# Designing a minibinder against a bacterial ribosome recycling factor domain

The target is a bacterial protein containing a ribosome recycling factor domain, and the binder is a helical miniprotein of 72 residues. All structures and binding effects here are computed predictions, with no laboratory measurement behind them.

Target sequence: MSEKFASIVQHLQKELASIQVGRVTPAAVEGVSVEAYGTKTPLEQLASITSQGAQALIIQPWDHSITKEVERALRTCGRDFNPVVDGSTIRLPFPPLTEEKRHELAKVVAHKAEEAKVHIRQVREELMHDVKTKKADKLISEDQAFADQKEIQKQVDHFNQTITQLAETKSADIMKI

Starting binder: SYLAEAEALIRELGEPGSPEFDAYVKDPKAFVLMIREIVDKLQAAGLPDLAKRFAKEKMSQQYYARKALEAQ

This is the structural model for those sequences.
């Protein structure tokens, strides 16, 4: 019962963690999928990735002939990267967020939180249906069904509150100077 | 033949757990260049699907082995 709700919250936590708001580390790009050698390969398998200060990464493909493919993957992965190629080296700057960009990211956070709450509602509907079915089949008593439904709603309220708090914390981090 | 050349390079790369493959776990540049050469040979031999499966399998094997070393 709570495992399905916890899984939804864990997924939201992963999605929110992908929004970088602090010092940039190689983890920001390590999983970017690059088309190389006939297959899609994570960037960390193809290149050395190091930090250049707090706000940039240096990406050096070990095979210089795929530098263009790496640049293309970075531009097209949907994460608003602007790589700069210099020979076989790629510099990926992460400039400080503008106030406009911070508001945009805060809207993304709010949207992801609402999607998670939709999933919570869907699981609630499934669990309530299961309880009603068991009651109708006389596998549980009417008193047990009532208690189970009350527990399901308590869990829903708890996890919705958790989702709200995760979103508010992340939005505050994004808006902080 | 291109296939025979690819097979010789595959033997040189070695199997996971062998000393040859362990050397490639520690040398990502040499590994990637070896994979490129093997894939080029297999494609030239008319075996692009095999080249794709080989590259995917070996990249994953090297990645997993490297991560296991980093966890020590």
């Amino acid at each position: 019962m709570s495992e399905k709700f916890a899984s939804i919250v864990q997924h939201l936590q992963k999605e929110l963690a992908s929004i970088q708001v602090g010092r940039v580390t190689p983890a920001a790009v390590e999983g970017v999928s690059v088309e190389a050698y006939g297959t899609k390969t994570p960037l960390e398998q193809l290149a050395s990735i190091t930090s250049q200060g707090a706000q940039a990464l240096i990406i050096q493909p070990w095979d210089h002939s795929i530098t263009k493919e790496v640049e293309r993957a970075l531009r097209t992965c949907g994460r608003d990267f602007n790589p700069v190629v210099d020979g076989s080296t790629i510099r990926l700057p992460f400039p400080p967020l503008t106030e406009e960009k911070r508001h945009e990211l805060a809207k993304v956070v709010a949207h992801k939180a609402e999607e998670a709450k939709v999933h919570i509602r869907q699981v609630r509907e499934e669990l309530m249906h299961d309880v009603k079915t068991k009651k109708a089949d006389k596998l549980i008593s009417e008193d047990q069904a009532f208690a189970d439904q009350k527990e399901i709603q308590k869990q829903v309220d708890h996890f919705n509150q958790t989702i709200t708090q995760l979103a508010e914390t992340k939005s505050a981090d994004i808006m902080k100077i | 033949s291109y296939l025979a050349e690819a097979e010789a390079l595959i033997r040189e790369l070695g199997e996971p757990g062998s000393p040859e493959f362990d050397a490639y776990v520690k040398d990502p540049k040499a590994f990637v260049l070896m994979i490129r050469e093997i894939v080029d040979k297999l494609q030239a031999a008319g075996l692009p699907d095999l080249a794709k499966r080989f590259a995917k399998e070996k990249m994953s094997q090297q990645y997993y082995a490297r991560k296991a070393l980093e966890a020590q």

The site covers target residues Y37 to L46 and a loop bearing W62, D63 and S65. In the starting model, the binder's third helix lies against Y37 and that loop, while its fourth meets T39, T41, E44 and Q45. Each design is compared with the reference, the best binder so far, beginning with the starting sequence.

## 1. K56L+S60Y

On the fourth helix, binder K56 grazes target T39 and binder S60 grazes target Q45. Under K56L+S60Y, predicted affinity drops sharply, and no reliable complex emerges. Such light contacts explain little, though tyrosine may be too bulky in place of serine.

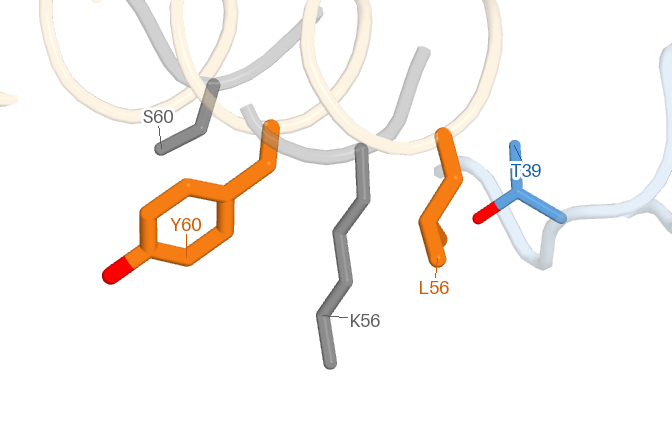
K56L+S60Y near target T39, with old side chains in gray, new ones in orange and target residues in blue. The close-ups each come from a single predicted structure, whose polar contacts are dashed; a bond that most other predictions lack is treated as absent in the text.

## 2. P28A

Binder P28, on the third helix, rests against target W62. Under P28A, predicted binding is essentially unaffected. Alanine keeps the contact, suggesting that the proline ring is dispensable. Small contact gains and losses occur along the fourth helix, and the reference stays.

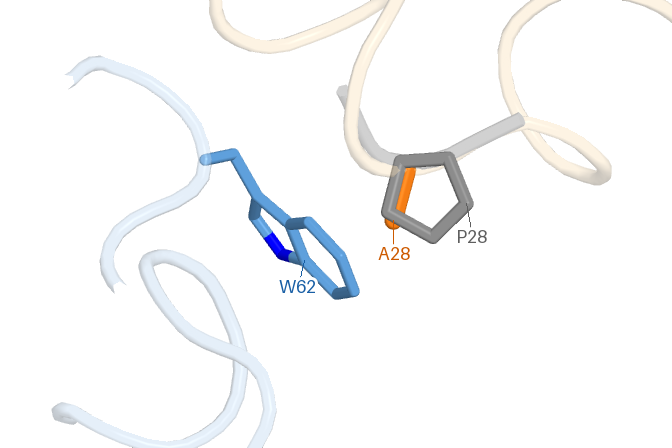
P28A beside target W62.

## 3. M59D

Binder M59, on the fourth helix, lies against target T41 and Q45. If M59D is made, binding is likely to be far poorer. The model finds no convincing pose. Aspartate probably falls short of the surface methionine covers, and its charge would be costly to bury.

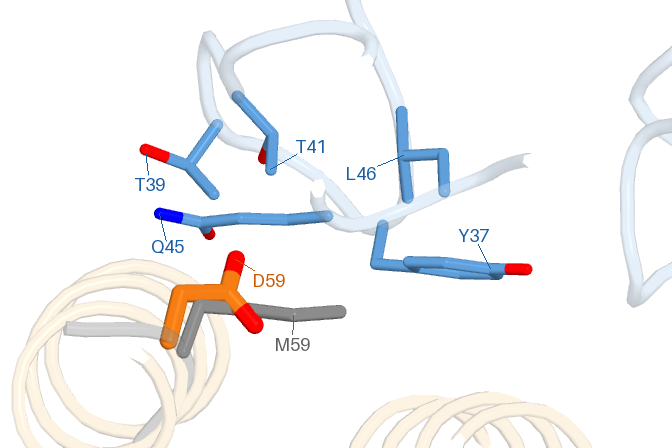
M59D laid onto the reference pose, with target Y37, T39, T41, Q45 and L46.

## 4. A23E

Binder A23, on the second helix, has no steady target contact. The A23E variant is predicted to bind about as strongly as the reference. Glutamate also stays clear of the target, which likely explains the tolerance. It is not kept.

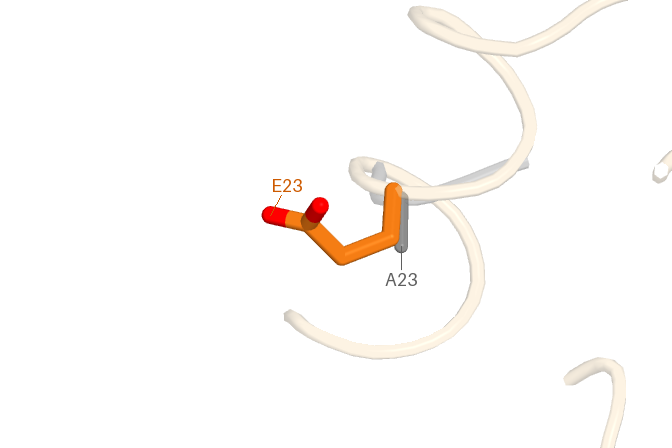
A23E, with no target residue close enough to draw.

## 5. R36K+Q43R

On the third helix, binder R36 touches target Y37, forms a salt bridge with D63 and hydrogen-bonds to S65, while binder Q43 makes no lasting contact. R36K+Q43R likely makes a tighter binder, and it becomes the reference.

K36 still lies against Y37 and D63 but loses both polar bonds, and R43 brushes target Y37 and G38. The binder seems to resettle: its K52 meets G38, K56 meets T39, and the M59 backbone hydrogen-bonds to Q45. Meanwhile, binder P28 and V39 lose their contacts, and Y63 loses its hydrogen bond to target E44. The new seating may explain the gain, but neither mutation can be credited alone.

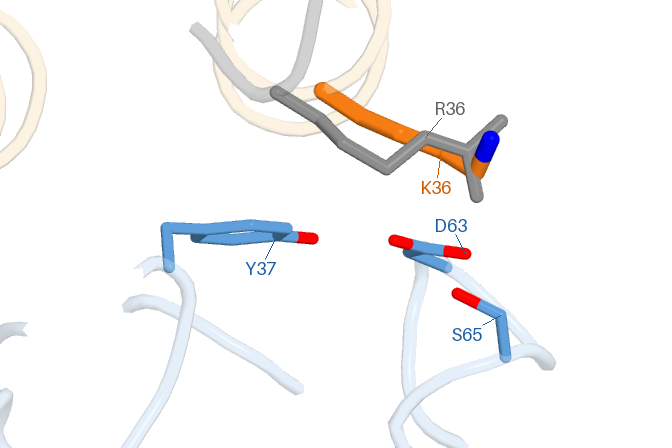
R36K with target Y37, D63 and S65.

## 6. Q62H

Binder Q62, on the fourth helix, hydrogen-bonds to target Q45 in the reference. Under Q62H, predicted affinity goes up, and this design becomes the reference. Histidine only skims Q45, so the contacts do not explain the improvement.

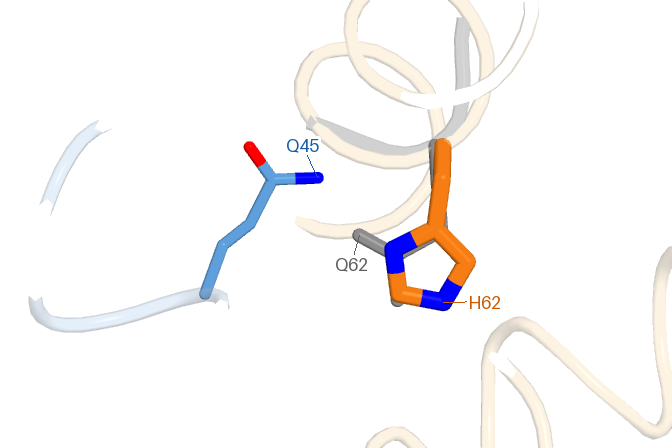
Q62H beside target Q45.

## 7. D27N+M59F

Binder D27 sits in a loop without steady target contact. Binder M59 now touches target Y37 and T41, and its backbone bonds to Q45. Under D27N+M59F, predicted binding is better, and both mutations carry forward.

N27 remains off the interface. F59 keeps the backbone bond and spreads across Y37, T41, Q45 and L46. A broad nonpolar ring plausibly fills this patch better than methionine, although a contribution from D27N cannot be excluded.

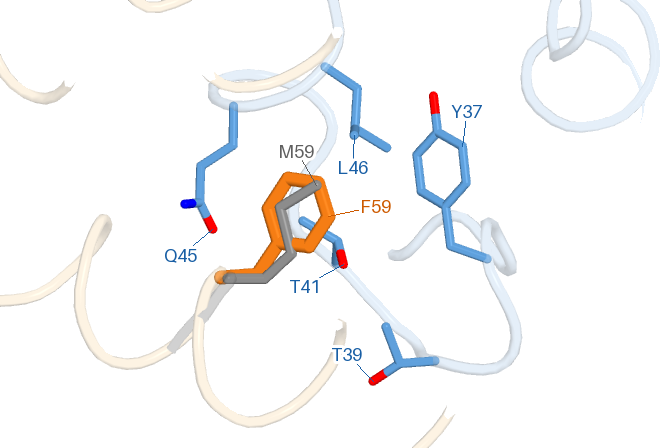
M59F among target Y37, T39, T41, Q45 and L46.

## 8. K36Q

Binder K36 lies against target Y37 and D63. If K36Q is made, binding is expected to be much poorer, with no dependable pose. Glutamine is shorter and neutral, so a positive charge near D63 may matter even without a direct salt bridge.

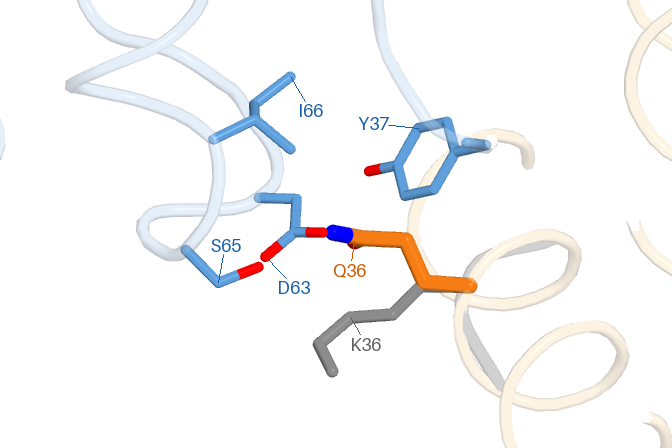
K36Q laid onto the reference pose, with target Y37, D63, S65 and I66.

## 9. Y63T

Binder Y63, on the fourth helix, leans on target Q45. The Y63T variant is predicted to bind less strongly than the reference. Threonine hydrogen-bonds to Q45, but the salt bridge from binder K67 to target E44 disappears. The new bond apparently cannot repay the loss of the ring and the ion pair.

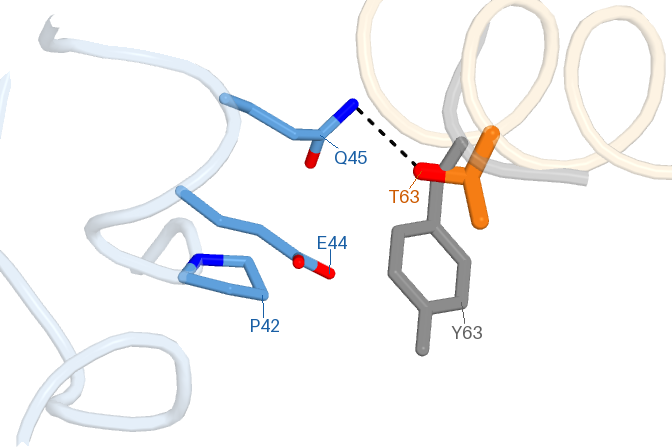
Y63T near target P42, E44 and Q45.

## 10. F59Y

Binder F59 covers target Y37, T41, Q45 and L46. F59Y likely makes a far looser binder, and the model cannot place it reliably. The only addition is a hydroxyl, which suggests that the patch lacks either room or a hydrogen-bond partner at the ring's tip.

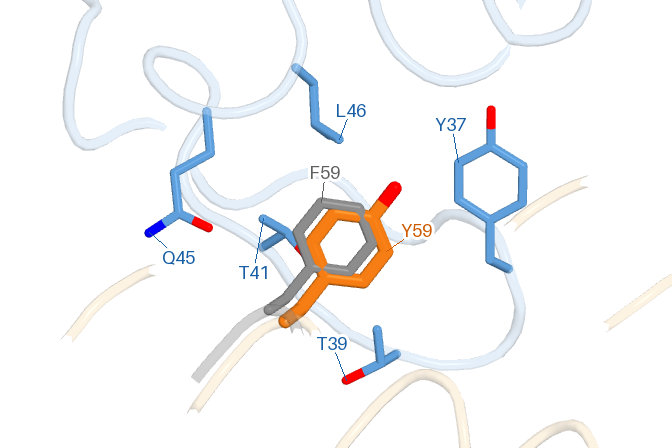
F59Y among target Y37, T39, T41, Q45 and L46.

## 11. L33W+K36N

On the third helix, binder L33 touches target D63, and binder K36 touches both D63 and Y37. Under L33W+K36N, predicted affinity falls steeply, leaving no credible complex. Asparagine removes the charge as glutamine did, which could suffice, so the effect of tryptophan remains unknown.

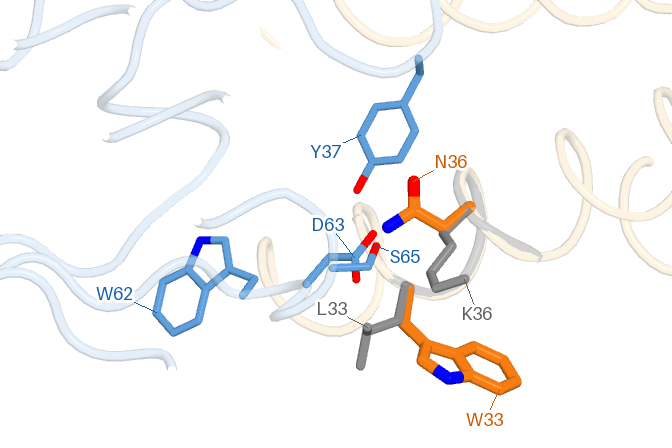
L33W+K36N laid onto the reference pose, with target Y37, W62, D63 and S65.

## 12. K36R+K67W

Binder K36 sits against target Y37 and D63, while binder K67, on the fourth helix, pairs with target E44. Under K36R+K67W, predicted binding is worse. R36 restores the D63 salt bridge, but W67 makes no steady contact. Losing the E44 pairing is a plausible cause, though arginine may also suit position 36 less well than lysine.

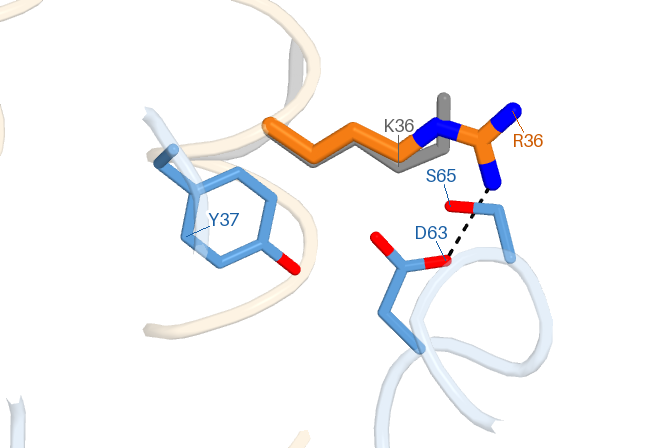
K36R with target Y37, D63 and S65.

## 13. F59L

The ring of binder F59 spans target Y37, T41, Q45 and L46. If F59L is made, binding is likely to be poorer. Leucine retains only T41 and the backbone bond to Q45. Binder I35 gains contact with target Y37, and binder Y63 with E44, apparently without compensating. Nonpolar character seems to preserve the pose, while phenylalanine adds useful coverage.

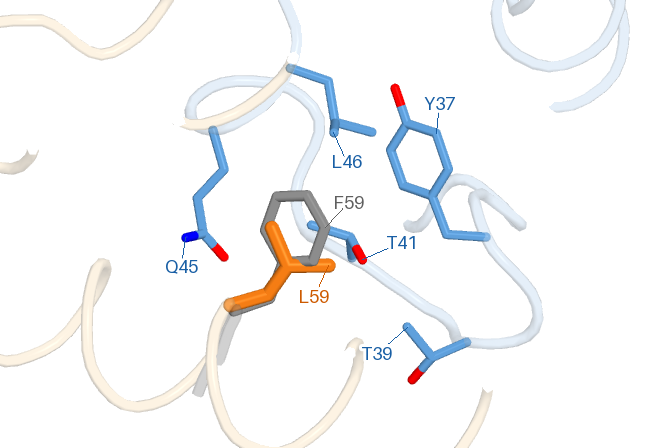
F59L among target Y37, T39, T41, Q45 and L46.

## 14. L33E+K56P

Binder L33 contacts target D63, and binder K56 contacts target T39. The L33E+K56P variant is predicted to bind far less strongly than the reference, with no trustworthy pose. Glutamate could repel D63, and proline could disrupt the fourth helix. Either might be responsible.

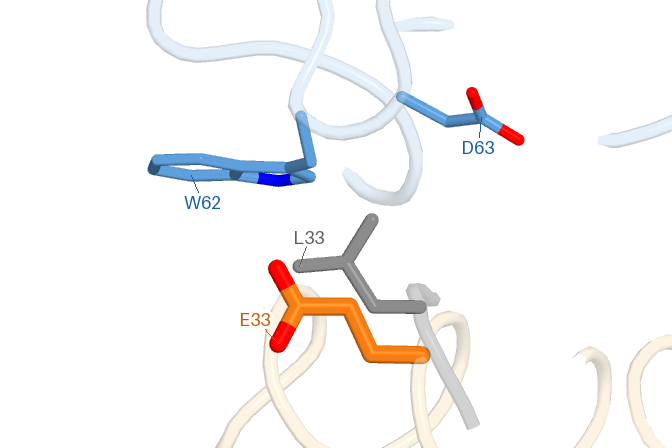
L33E near target W62 and D63.

## 15. K36Y+K52Y

Binder K36 meets target Y37 and D63, and binder K52, on the fourth helix, meets target G38. K36Y+K52Y likely makes a much looser binder, for which no convincing complex is found. This again fits a need for positive charge at 36, although either ring might also crowd the interface.

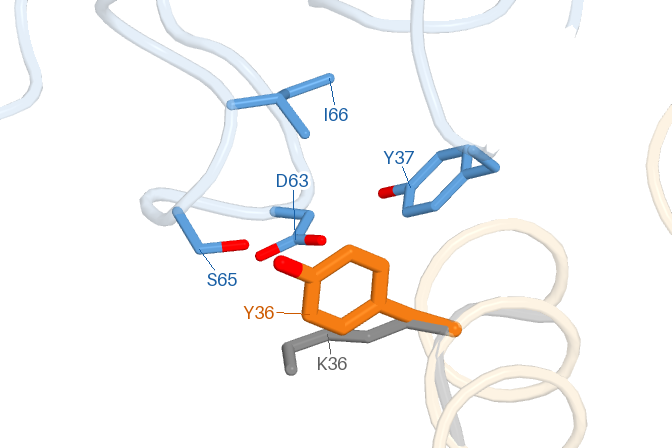
K36Y laid onto the reference pose, with target Y37, D63, S65 and I66.

## 16. R43I+H62L

Binder R43 lightly brushes target Y37 and G38, and binder H62 does the same to Q45. Under R43I+H62L, predicted affinity goes down. I43 loses touch with the target. L62 settles against Q45, but binder Y63 leaves that residue and the salt bridge between binder K67 and target E44 breaks. Leucine may displace its neighbors, but the two mutations are not separated.

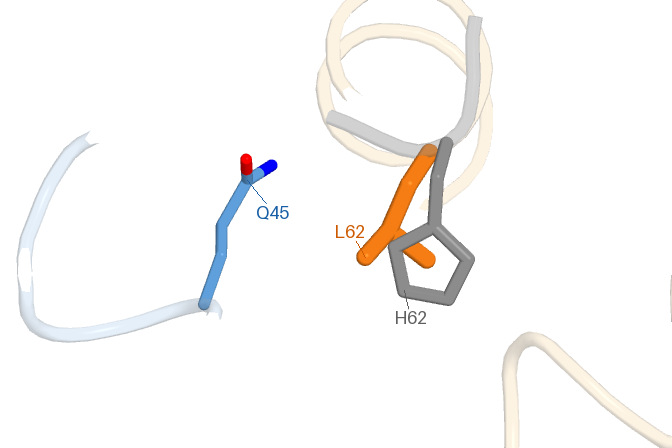
H62L beside target Q45.

## 17. K52N

Binder K52 rests against target G38. Under K52N, predicted binding is about the same, and the reference stays. Asparagine keeps the contact, although binder K56 comes away from target T39. Neither lysine's length nor its charge seems necessary at 52.

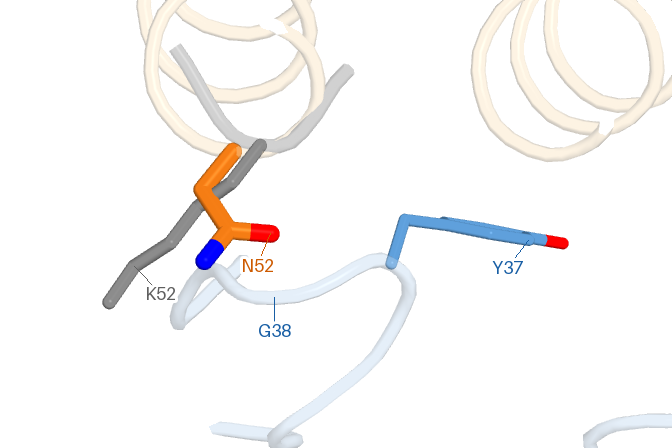
K52N near target Y37 and G38.

## 18. K29R+K52T

Binder K29, on the third helix, lies against target W62, and binder K52 against G38. If K29R+K52T is made, binding is likely to be comparable, so neither mutation is kept. Both contacts survive, probably because arginine, like lysine, can lie along the tryptophan ring and threonine still reaches G38.

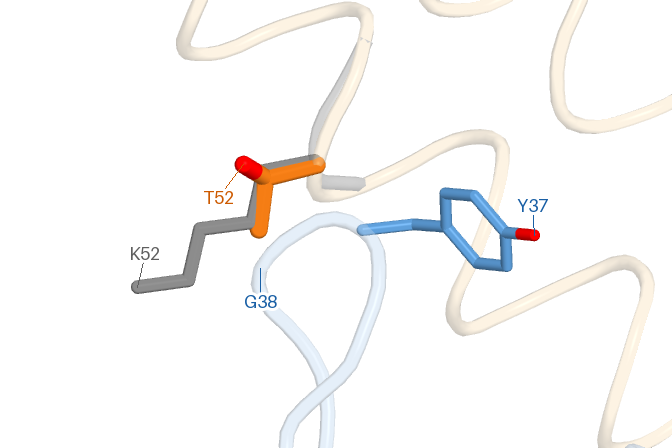
K52T near target Y37 and G38.

## What this target wants from a binder

The best binder overall is design 7, which carries D27N+R36K+Q43R+M59F+Q62H. It has a confidently modelled interface and is predicted to bind far better than the starting sequence.

Final binder: SYLAEAEALIRELGEPGSPEFDAYVKNPKAFVLMIKEIVDKLRAAGLPDLAKRFAKEKFSQHYYARKALEAQ

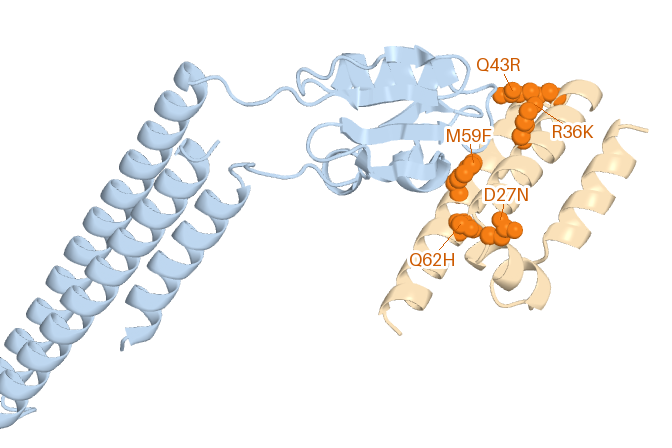
The final complex, with the target in pale blue, the binder in pale orange and side chains that differ from the start as orange spheres.

The predictions favor two anchors. Binder position 59 wants a broad nonpolar side chain over target Y37, T41, Q45 and L46, with phenylalanine the best tried. Position 36 wants a long, positive side chain beside target Y37 and D63. The best design uses lysine, and every variant with a neutral residue there loses its predicted pose.

Around these anchors, the models favor binder Y63 against target Q45, H62 beside it, and K67 paired with target E44. Binder V32 supplies nonpolar contact with target Y37, L46 and W62 but is untested, and binder L33 and K56 are varied only alongside other mutations. Position 52 accepts smaller polar residues, position 29 takes lysine or arginine against target W62, and positions 23 and 28 tolerate the substitutions tried.

The predictions argue against acid or tyrosine at 59, a neutral residue at 36, and changes that break the E44 salt bridge. Less certainly, they disfavor acid facing target D63 and proline within the fourth helix. An extra hydrogen bond or salt bridge does not by itself ensure better predicted binding.